# Antibody Fv substitutions against a bacterial DjlA N-terminal domain

The binder covers a mixed surface on a bacterial co-chaperone DjlA N-terminal domain-containing protein. Part of it is a hydrophobic patch formed by helices, and part is an exposed loop running into a helix with both acidic and basic side chains.

Target: MSDSSTIGIHRALIFIMVVTSAADGDMSDRELSAIGESIRLLPVFADFDTDKIAQIANECVDLLQEESGLDTVLGLAKAALNPWRFRETAYALACEIAAMDGPLTNEENRLLELIRIELELGRLSAAAIERCVRARHTTVENANR

Starting antibody Fv: VH: EVQLVQSGAEVKKPGESLKISCKGSGYVFILTDIHWVRQAPGQRLEWMGSISSLDGDPAYNQKFKDRFVFSLDTSVSTAYLQISSLKAEDTAVYYCARRKKYSFAYWGQGTTVTVSS VL: DIQMTQSPSSVSASVGDRVTITCSASQGISNYLNWYQQKPGKAPKLLIYHVSRLQSGVPSRFSGSGSGTDFTLTISSLQPEDFATYYCQYITNYVATFGGGTKLEIK

Predicted starting complex, target first:
Amino acid sequence: MSDSSTIGIHRALIFIMVVTSAADGDMSDRELSAIGESIRLLPVFADFDTDKIAQIANECVDLLQEESGLDTVLGLAKAALNPWRFRETAYALACEIAAMDGPLTNEENRLLELIRIELELGRLSAAAIERCVRARHTTVENANR
Amino acid sequence: EVQLVQSGAEVKKPGESLKISCKGSGYVFILTDIHWVRQAPGQRLEWMGSISSLDGDPAYNQKFKDRFVFSLDTSVSTAYLQISSLKAEDTAVYYCARRKKYSFAYWGQGTTVTVSS
Amino acid sequence: DIQMTQSPSSVSASVGDRVTITCSASQGISNYLNWYQQKPGKAPKLLIYHVSRLQSGVPSRFSGSGSGTDFTLTISSLQPEDFATYYCQYITNYVATFGGGTKLEIK
């Protein structure tokens, strides 16, 4: 599945989640836990050492702080997400991270749109993923709004 | 560590202009919006609006649509608030803040602006 | 337009007292209601977000509650460093509305 000249699928998926969490220089324990919970039952991560999440997240944060860091991170992720279906997985994980702790902010909506465009997802695919994630985050509090 | 560092205090006369800077560090500047908040002496905090760090689009509270302009220079991770045709009622402390989800978790130290004859 | 009204506008209290500050919305709002502490000459500091969630580094003597139109901030045992002005805030994607503030003074 992975190309030996790329960062690999696991790193790419984690990079996309880190970008979406709007990292504050270091990943908080809450943000790292959210990433861990998002991937725990995913088949692509079945053989992944979850102890490496913090290391990979910090690598991403360091890259994001460099000149043109966002473009670099998204480019590295896109190159590693060769099988088209993993781009859908990446987008779903980004939406899950963004949906934490309430409705999407305008910042998160803009960022998810950028990720969609960079990963070359069509609007129908993205809308289906967004709707699925919204359904998973429905609460008694927000069900009638 | 996330920091928002604002430019120093300004003393101005009515009719002049000023430009307040807010430099962000310790986070990825382009991933978050910058918000501006005004506090006149002895008064409440007033949200003035925000600017998208990603696309540079400002959104103003209707009260602050005139004479107030938000801008960015992403190459130096800095947001700006420009106030033109200054009036005495513009005397206030101006804060920049960074939004995290649905709260302002990070604030600049404030820039005191005094407008007097 | 939703207005946020705080009461009382000021309160005098002694160290060790329990203090409750209220914030009322002019109509029902979602639970994106926050509390900030501001000391003279300083920027506001986030204390509580989403009605009742304590911001990191904030002492557990601070708590928040409420829903709909009525929200409260409670300090269970007042400390000398708690003398400040407290603001509630309702926030959406489009607006951020602050209450009028409550000044907490030492008796």

Structures and binding effects all come from computation, and none has been measured. Binder residues are labelled VH or VL and numbered sequentially along each chain, while unlabelled residues belong to the target. Each mutant is compared with the template, meaning the best design so far.

## 1. VH L54→F

VH L54→F ranks lower than the starting template. The leucine in CDR-H2 rests against R110, whereas phenylalanine only grazes it. VH R99 gains a salt bridge to E107 and VH K100 reaches D24, but VL N93 loses its backbone hydrogen bond to N106. The flat ring may fit beside R110 less well than leucine does.

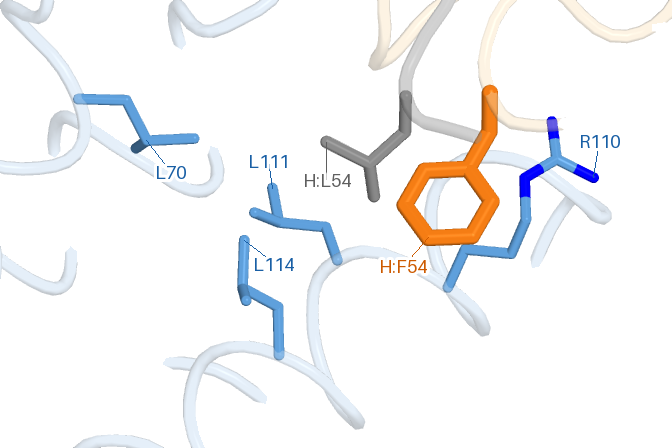
VH L54→F near target L70, R110, L111 and L114, with the old side chain gray, the new one orange and target residues blue. These views use one predicted model apiece and draw its polar contacts as dashes; the text goes by what most predictions agree on, which may be fewer bonds.

## 2. VH R99→Y

With VH R99→Y, the mutant ranks far lower. The arginine in CDR-H3 makes only glancing contact with T105 and E107, yet the tyrosine version cannot be placed reliably on the target. That leaves no new contacts to interpret, though losing a positive charge near E107 is a plausible cost.

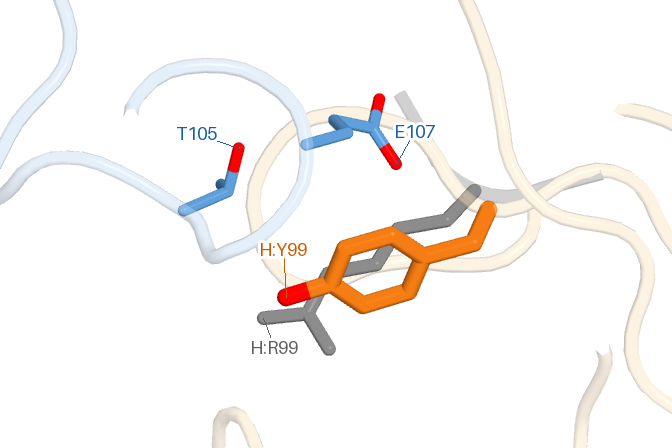
VH R99→Y beside target T105 and E107.

## 3. VH D33→A

VH D33→A ranks higher and becomes the template. The aspartate in CDR-H1 forms a salt bridge with R110 and a backbone hydrogen bond to E107, but it also holds its negative charge close to that glutamate. Alanine gives up both bonds and simply sits against E107, so relief of repulsion probably outweighs the loss.

Nearby, VH L31 now reaches V19 and VH T32 reaches A23. VH K101 trades a packing contact with G102 for a backbone hydrogen bond to D24.

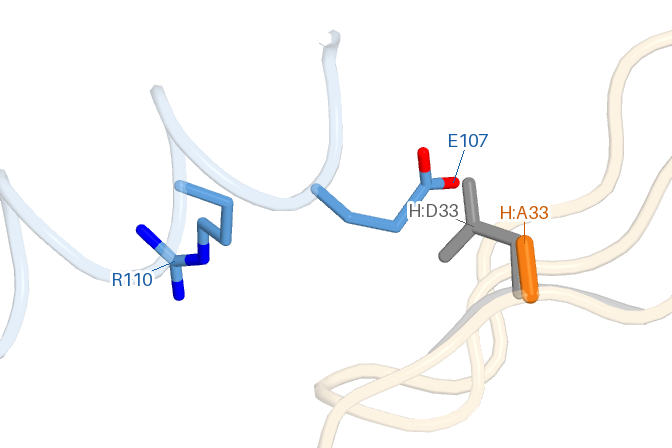
VH D33→A with target E107 and R110.

## 4. VH Y102→M

The VH Y102→M mutant ranks higher, and this substitution is carried forward too. Tyrosine in CDR-H3 lies against P103 and T105 and hydrogen bonds to the backbone of P103 and L104. Methionine keeps only the P103 contact, but VH R99 gains a salt bridge to E107 and VL N93 adds a hydrogen bond to N106. A slimmer, flexible side chain may let its neighbours settle better against the target loop.

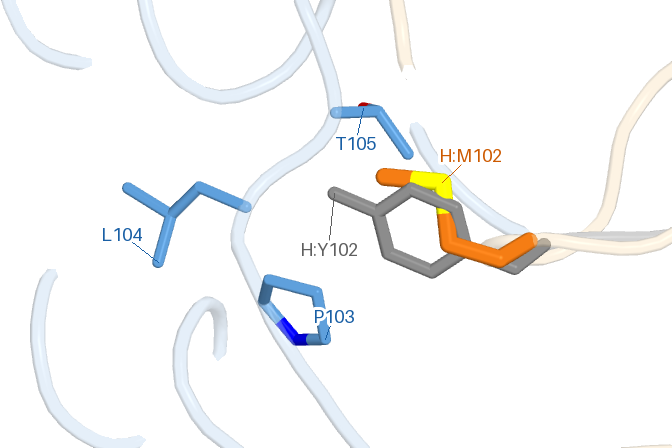
VH Y102→M at target P103, L104 and T105.

## 5. VL T92→D

VL T92→D ranks about level with the template and is not kept. Neither threonine nor aspartate makes a persistent target contact from this CDR-L3 position, which probably explains why the added charge matters little.

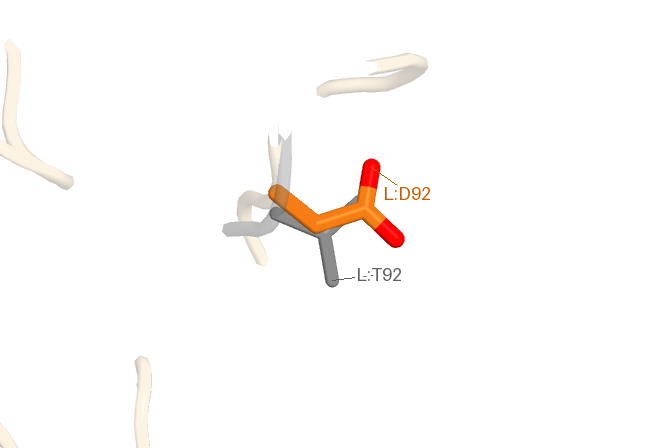
VL T92→D, with no target residue close enough to draw.

## 6. VH L31→F

Introducing VH L31→F gives a mutant that ranks far lower. This CDR-H1 leucine nestles among V19, A22, A23 and L70, and phenylalanine touches all of them plus L64. However, VH V28 loses A22, VH A33 loses E107, and VH K101 loses its hydrogen bond to the G102 backbone. VH D55 also ends up near the like-charged E107. The larger ring seems to fit only by displacing the surrounding interface.

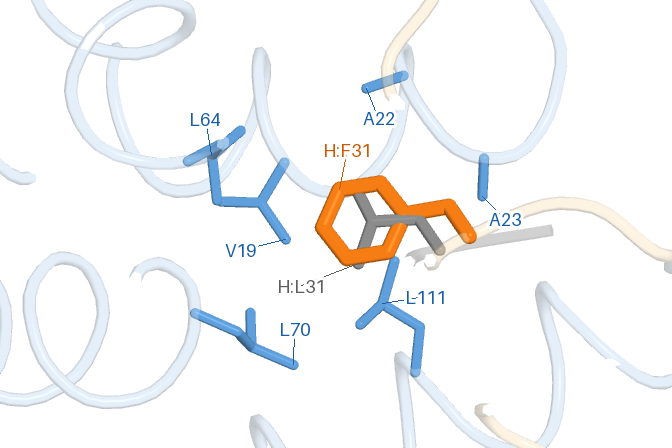
VH L31→F among target V19, A22, A23, L64, L70 and L111.

## 7. VH L54→W

VH L54→W ranks lower. Tryptophan keeps leucine's contact with R110 and extends to L111 and L114, while VH K101 loses its hydrogen bonds to the backbone of G102 and P103. The extra hydrophobic contact apparently does not make up for a looser hold on the target loop.

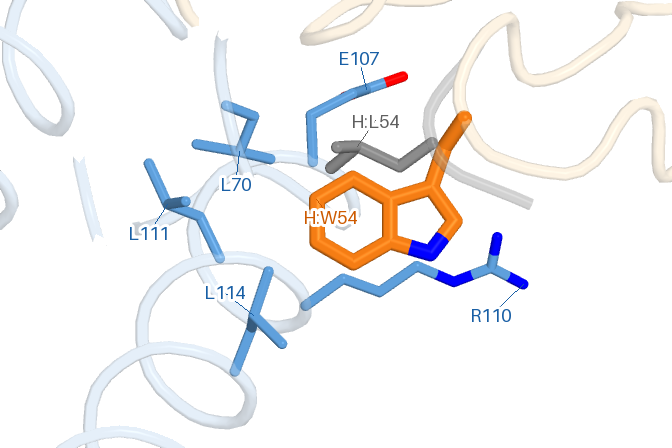
VH L54→W near target L70, E107, R110, L111 and L114.

## 8. VH Y106→H

The template ranks higher than the VH Y106→H mutant. Tyrosine at the end of CDR-H3 just brushes D26, and histidine brushes D24 instead. VH V2 likewise moves from D26 to D24, and VH R98 gains a salt bridge to D24. Meanwhile VH V28 loses A22, and VH L31 exchanges V19 for L111. These shifts suggest that the tyrosine helps position the binder despite its slight direct contact.

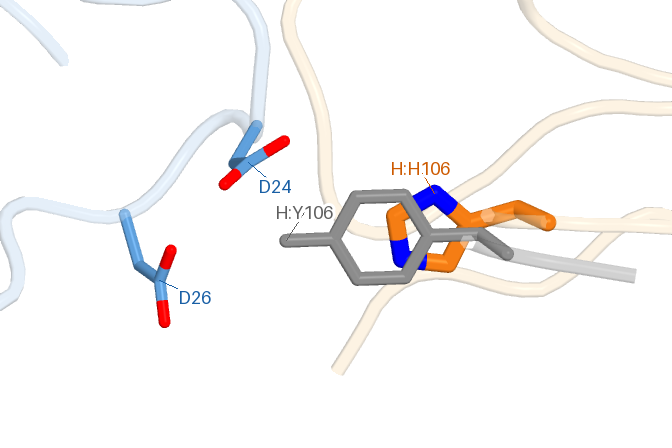
VH Y106→H with target D24 and D26.

## 9. VH L54→V

Shortening the side chain with VH L54→V leaves the mutant ranking far lower. Valine still contacts R110, and VL N93 loses its backbone hydrogen bond to N106, which hardly explains so large a drop. Since both aromatic replacements also rank lower, leucine's particular length and branching appear to matter here.

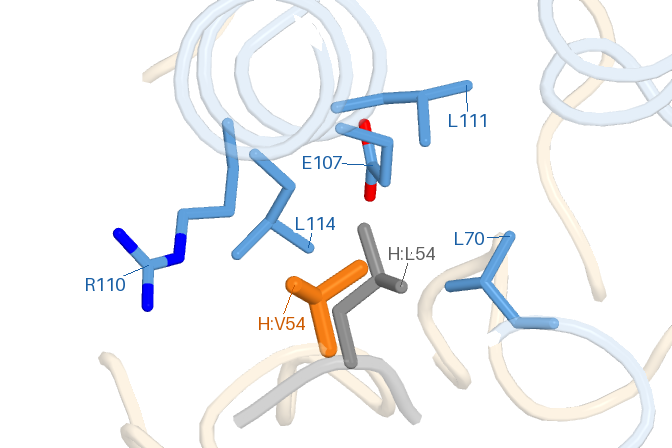
VH L54→V near target L70, E107, R110, L111 and L114.

## 10. VL Y32→D

VL Y32→D makes no appreciable difference to the ranking, so the template stays. The CDR-L1 tyrosine leans on P103, which aspartate scarcely reaches. VH M102 also loses P103, while VL H50 gains a hydrogen bond to E141. The changes may offset each other, and the ring appears dispensable.

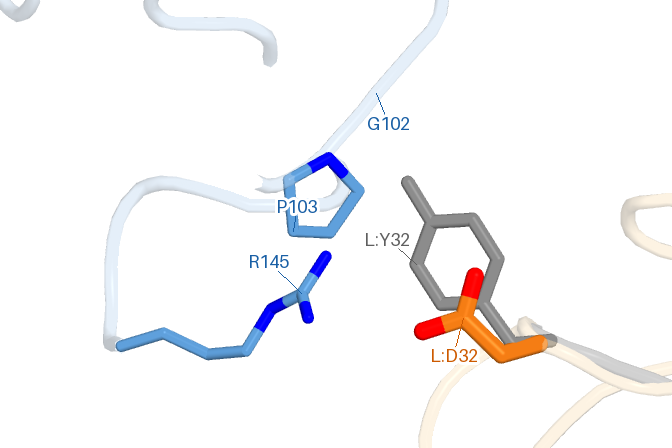
VL Y32→D with target G102, P103 and R145.

## 11. VL I91→M

With VL I91→M the design ranks higher and becomes the new template. Neither side chain has a lasting contact with the target, so contacts do not explain the gain. Unbranched methionine might improve packing within the Fv around CDR-L3, but that is conjecture.

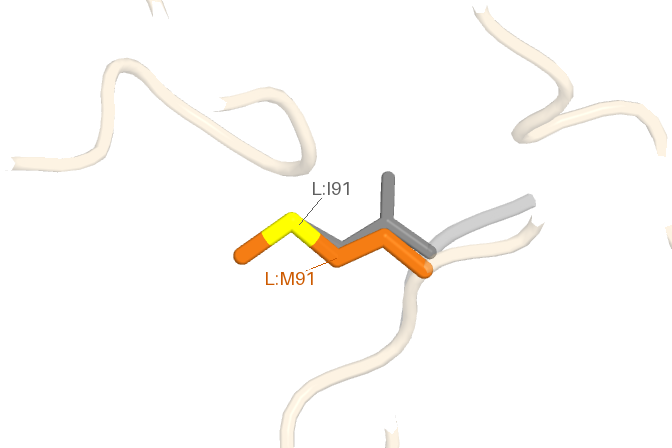
VL I91→M, with no target residue within drawing range.

## 12. VH L31→D

VH L31→D ranks far lower. Leucine's contacts with V19, A22, A23 and L70 give way to a prediction with no dependable binding arrangement. Burying a carboxylate in this nonpolar patch would mean stripping away its water without supplying a partner. Taken with the phenylalanine result, this suggests the site needs both hydrophobicity and moderate size.

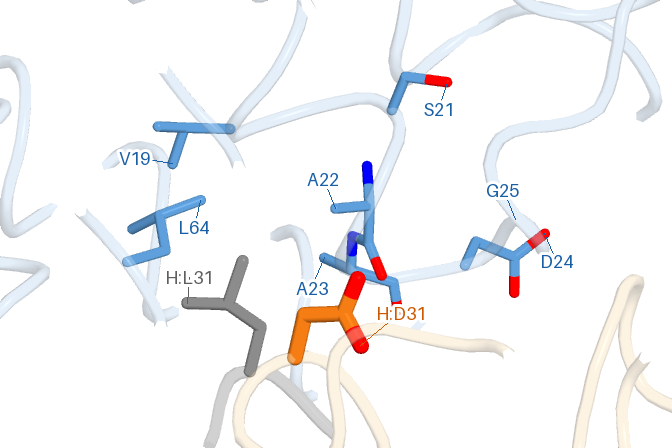
VH L31→D laid onto the template's pose, with target V19, S21, A22, A23, D24, G25 and L64.

## 13. VH R99→Q

The VH R99→Q mutant ranks far lower than the template. Arginine now lies along T105 and forms a salt bridge with E107, while glutamine only skims them. VH T32 loses A23, and the hydrogen bonds from VH R98 to the G25 backbone and from VH K101 to the G102 backbone disappear. Glutamine and tyrosine are both neutral, which points to a need for arginine's charge and reach.

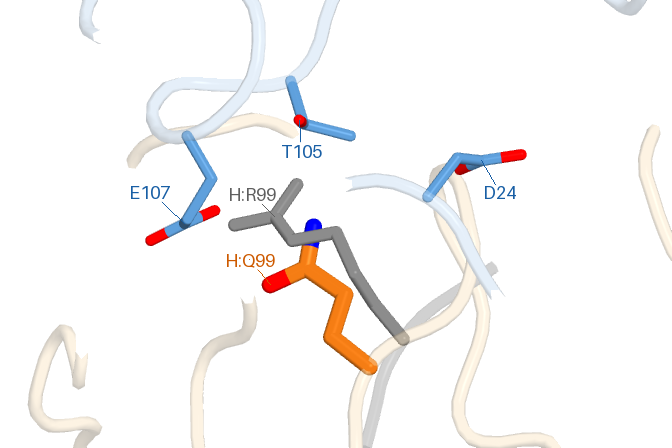
VH R99→Q with target D24, T105 and E107.

## 14. VL N31→D

After VL N31→D, the ranking is essentially unchanged, and asparagine stays. In CDR-L1 it touches and hydrogen bonds to E141, whereas aspartate forms a salt bridge with R145 instead. Swapping one polar partner for another near the target's C-terminus looks like an even trade.

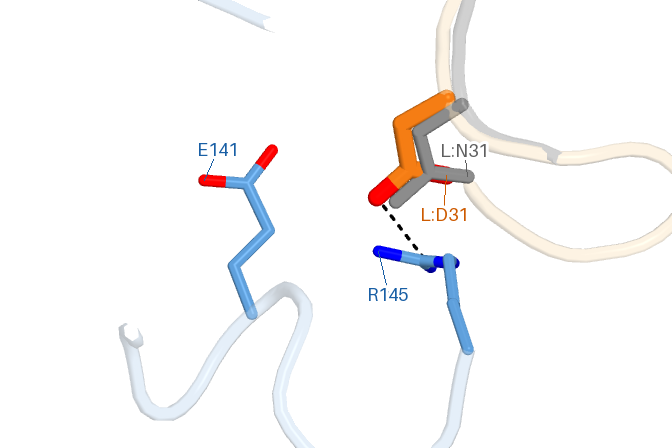
VL N31→D with target E141 and R145.

## 15. VL Y94→T

VL Y94→T ranks on a par with the template and is not adopted. This CDR-L3 position has no consistent target contact with either side chain, so removing the ring probably costs the interface little.

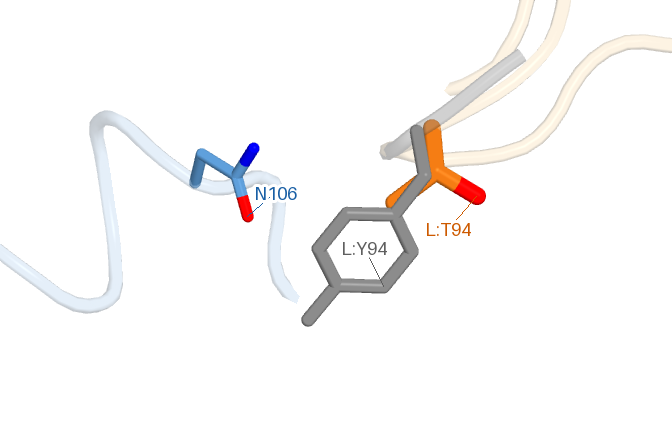
VL Y94→T near target N106.

## 16. VH A33→P

Substituting VH A33→P produces a mutant that ranks far lower. Proline touches E107 just as alanine does, but VH L54 loses R110 and VH R98 loses its hydrogen bonds to the backbone of D24 and G25. Proline restricts the main chain and lacks an amide hydrogen, so it may distort CDR-H1 and shift the neighbouring loops.

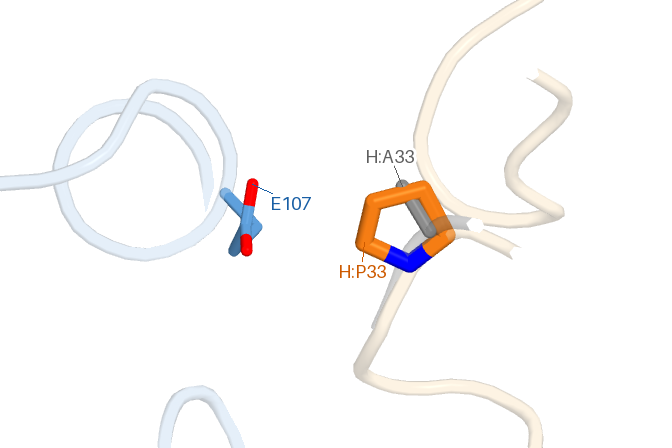
VH A33→P beside target E107.

## 17. VH A33→Y

VH A33→Y ranks far lower. Tyrosine retains alanine's contact with E107 and adds N106, but VH V28 loses A22 and VH R98 loses its hydrogen bond to the D24 backbone. The ring is probably too bulky. Across the residues tried here, the site seems to prefer one that is small and neutral and leaves the backbone unconstrained.

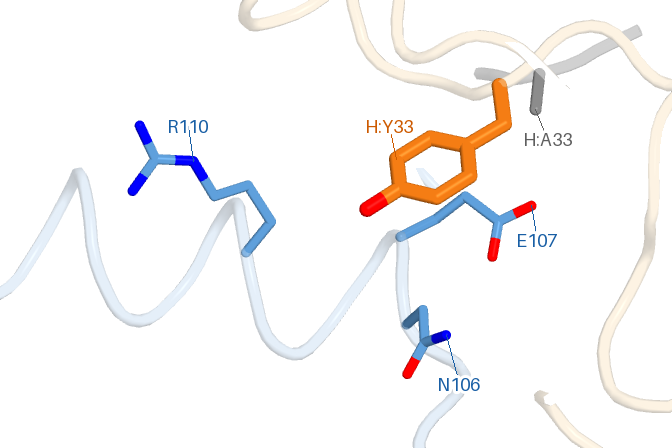
VH A33→Y with target N106, E107 and R110.

## The final design and what this target wants

The best design is VH D33→A + VH Y102→M + VL I91→M. It ranks far higher than the starting Fv, and its interface is predicted with confidence.

Final Fv: VH: EVQLVQSGAEVKKPGESLKISCKGSGYVFILTAIHWVRQAPGQRLEWMGSISSLDGDPAYNQKFKDRFVFSLDTSVSTAYLQISSLKAEDTAVYYCARRKKMSFAYWGQGTTVTVSS VL: DIQMTQSPSSVSASVGDRVTITCSASQGISNYLNWYQQKPGKAPKLLIYHVSRLQSGVPSRFSGSGSGTDFTLTISSLQPEDFATYYCQYMTNYVATFGGGTKLEIK

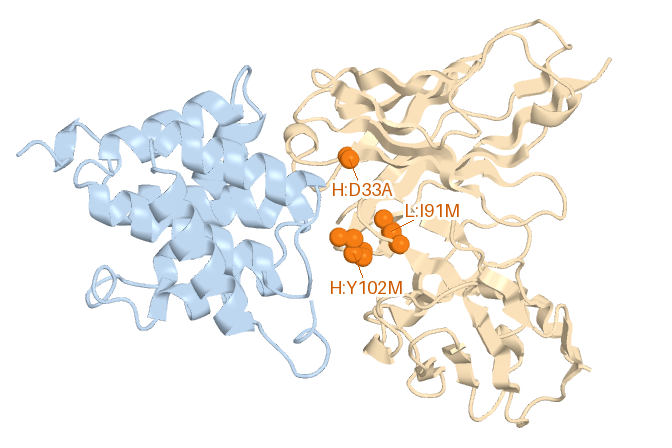
The final complex, with the target pale blue, the binder pale orange and side chains that differ from the start as orange spheres.

The predictions favor medium-sized aliphatic side chains at the key packing positions: leucine at VH 31 against V19, A22, A23 and L70, and leucine at VH 54 against E107 and R110. Around E107, they favor arginine at VH 99 for the salt bridge and alanine at VH 33. Methionine is preferred to tyrosine at VH 102, over P103 and T105, and to isoleucine at VL 91, away from direct contact. Tyrosine is preferred to histidine at VH 106.

The modelled interface also includes polar anchors that were never substituted. VH K101 pairs with E108 and hydrogen bonds to the backbone of A98, G102 and P103. VH R98 holds the backbone of D24 and G25, and VL N93 engages L104 and N106. VH K100 pairs with E31, and VH D55 with R110. By contrast, VL 31, 32, 92 and 94 each tolerate the substitution tried.

The predictions argue against a negative charge at VH 31 or 33, aromatic rings at VH 31, 33 or 54, proline at VH 33, valine at VH 54 and a neutral residue at VH 99. They favor a close fit that preserves the surrounding interactions over a bigger side chain that simply touches more of the target.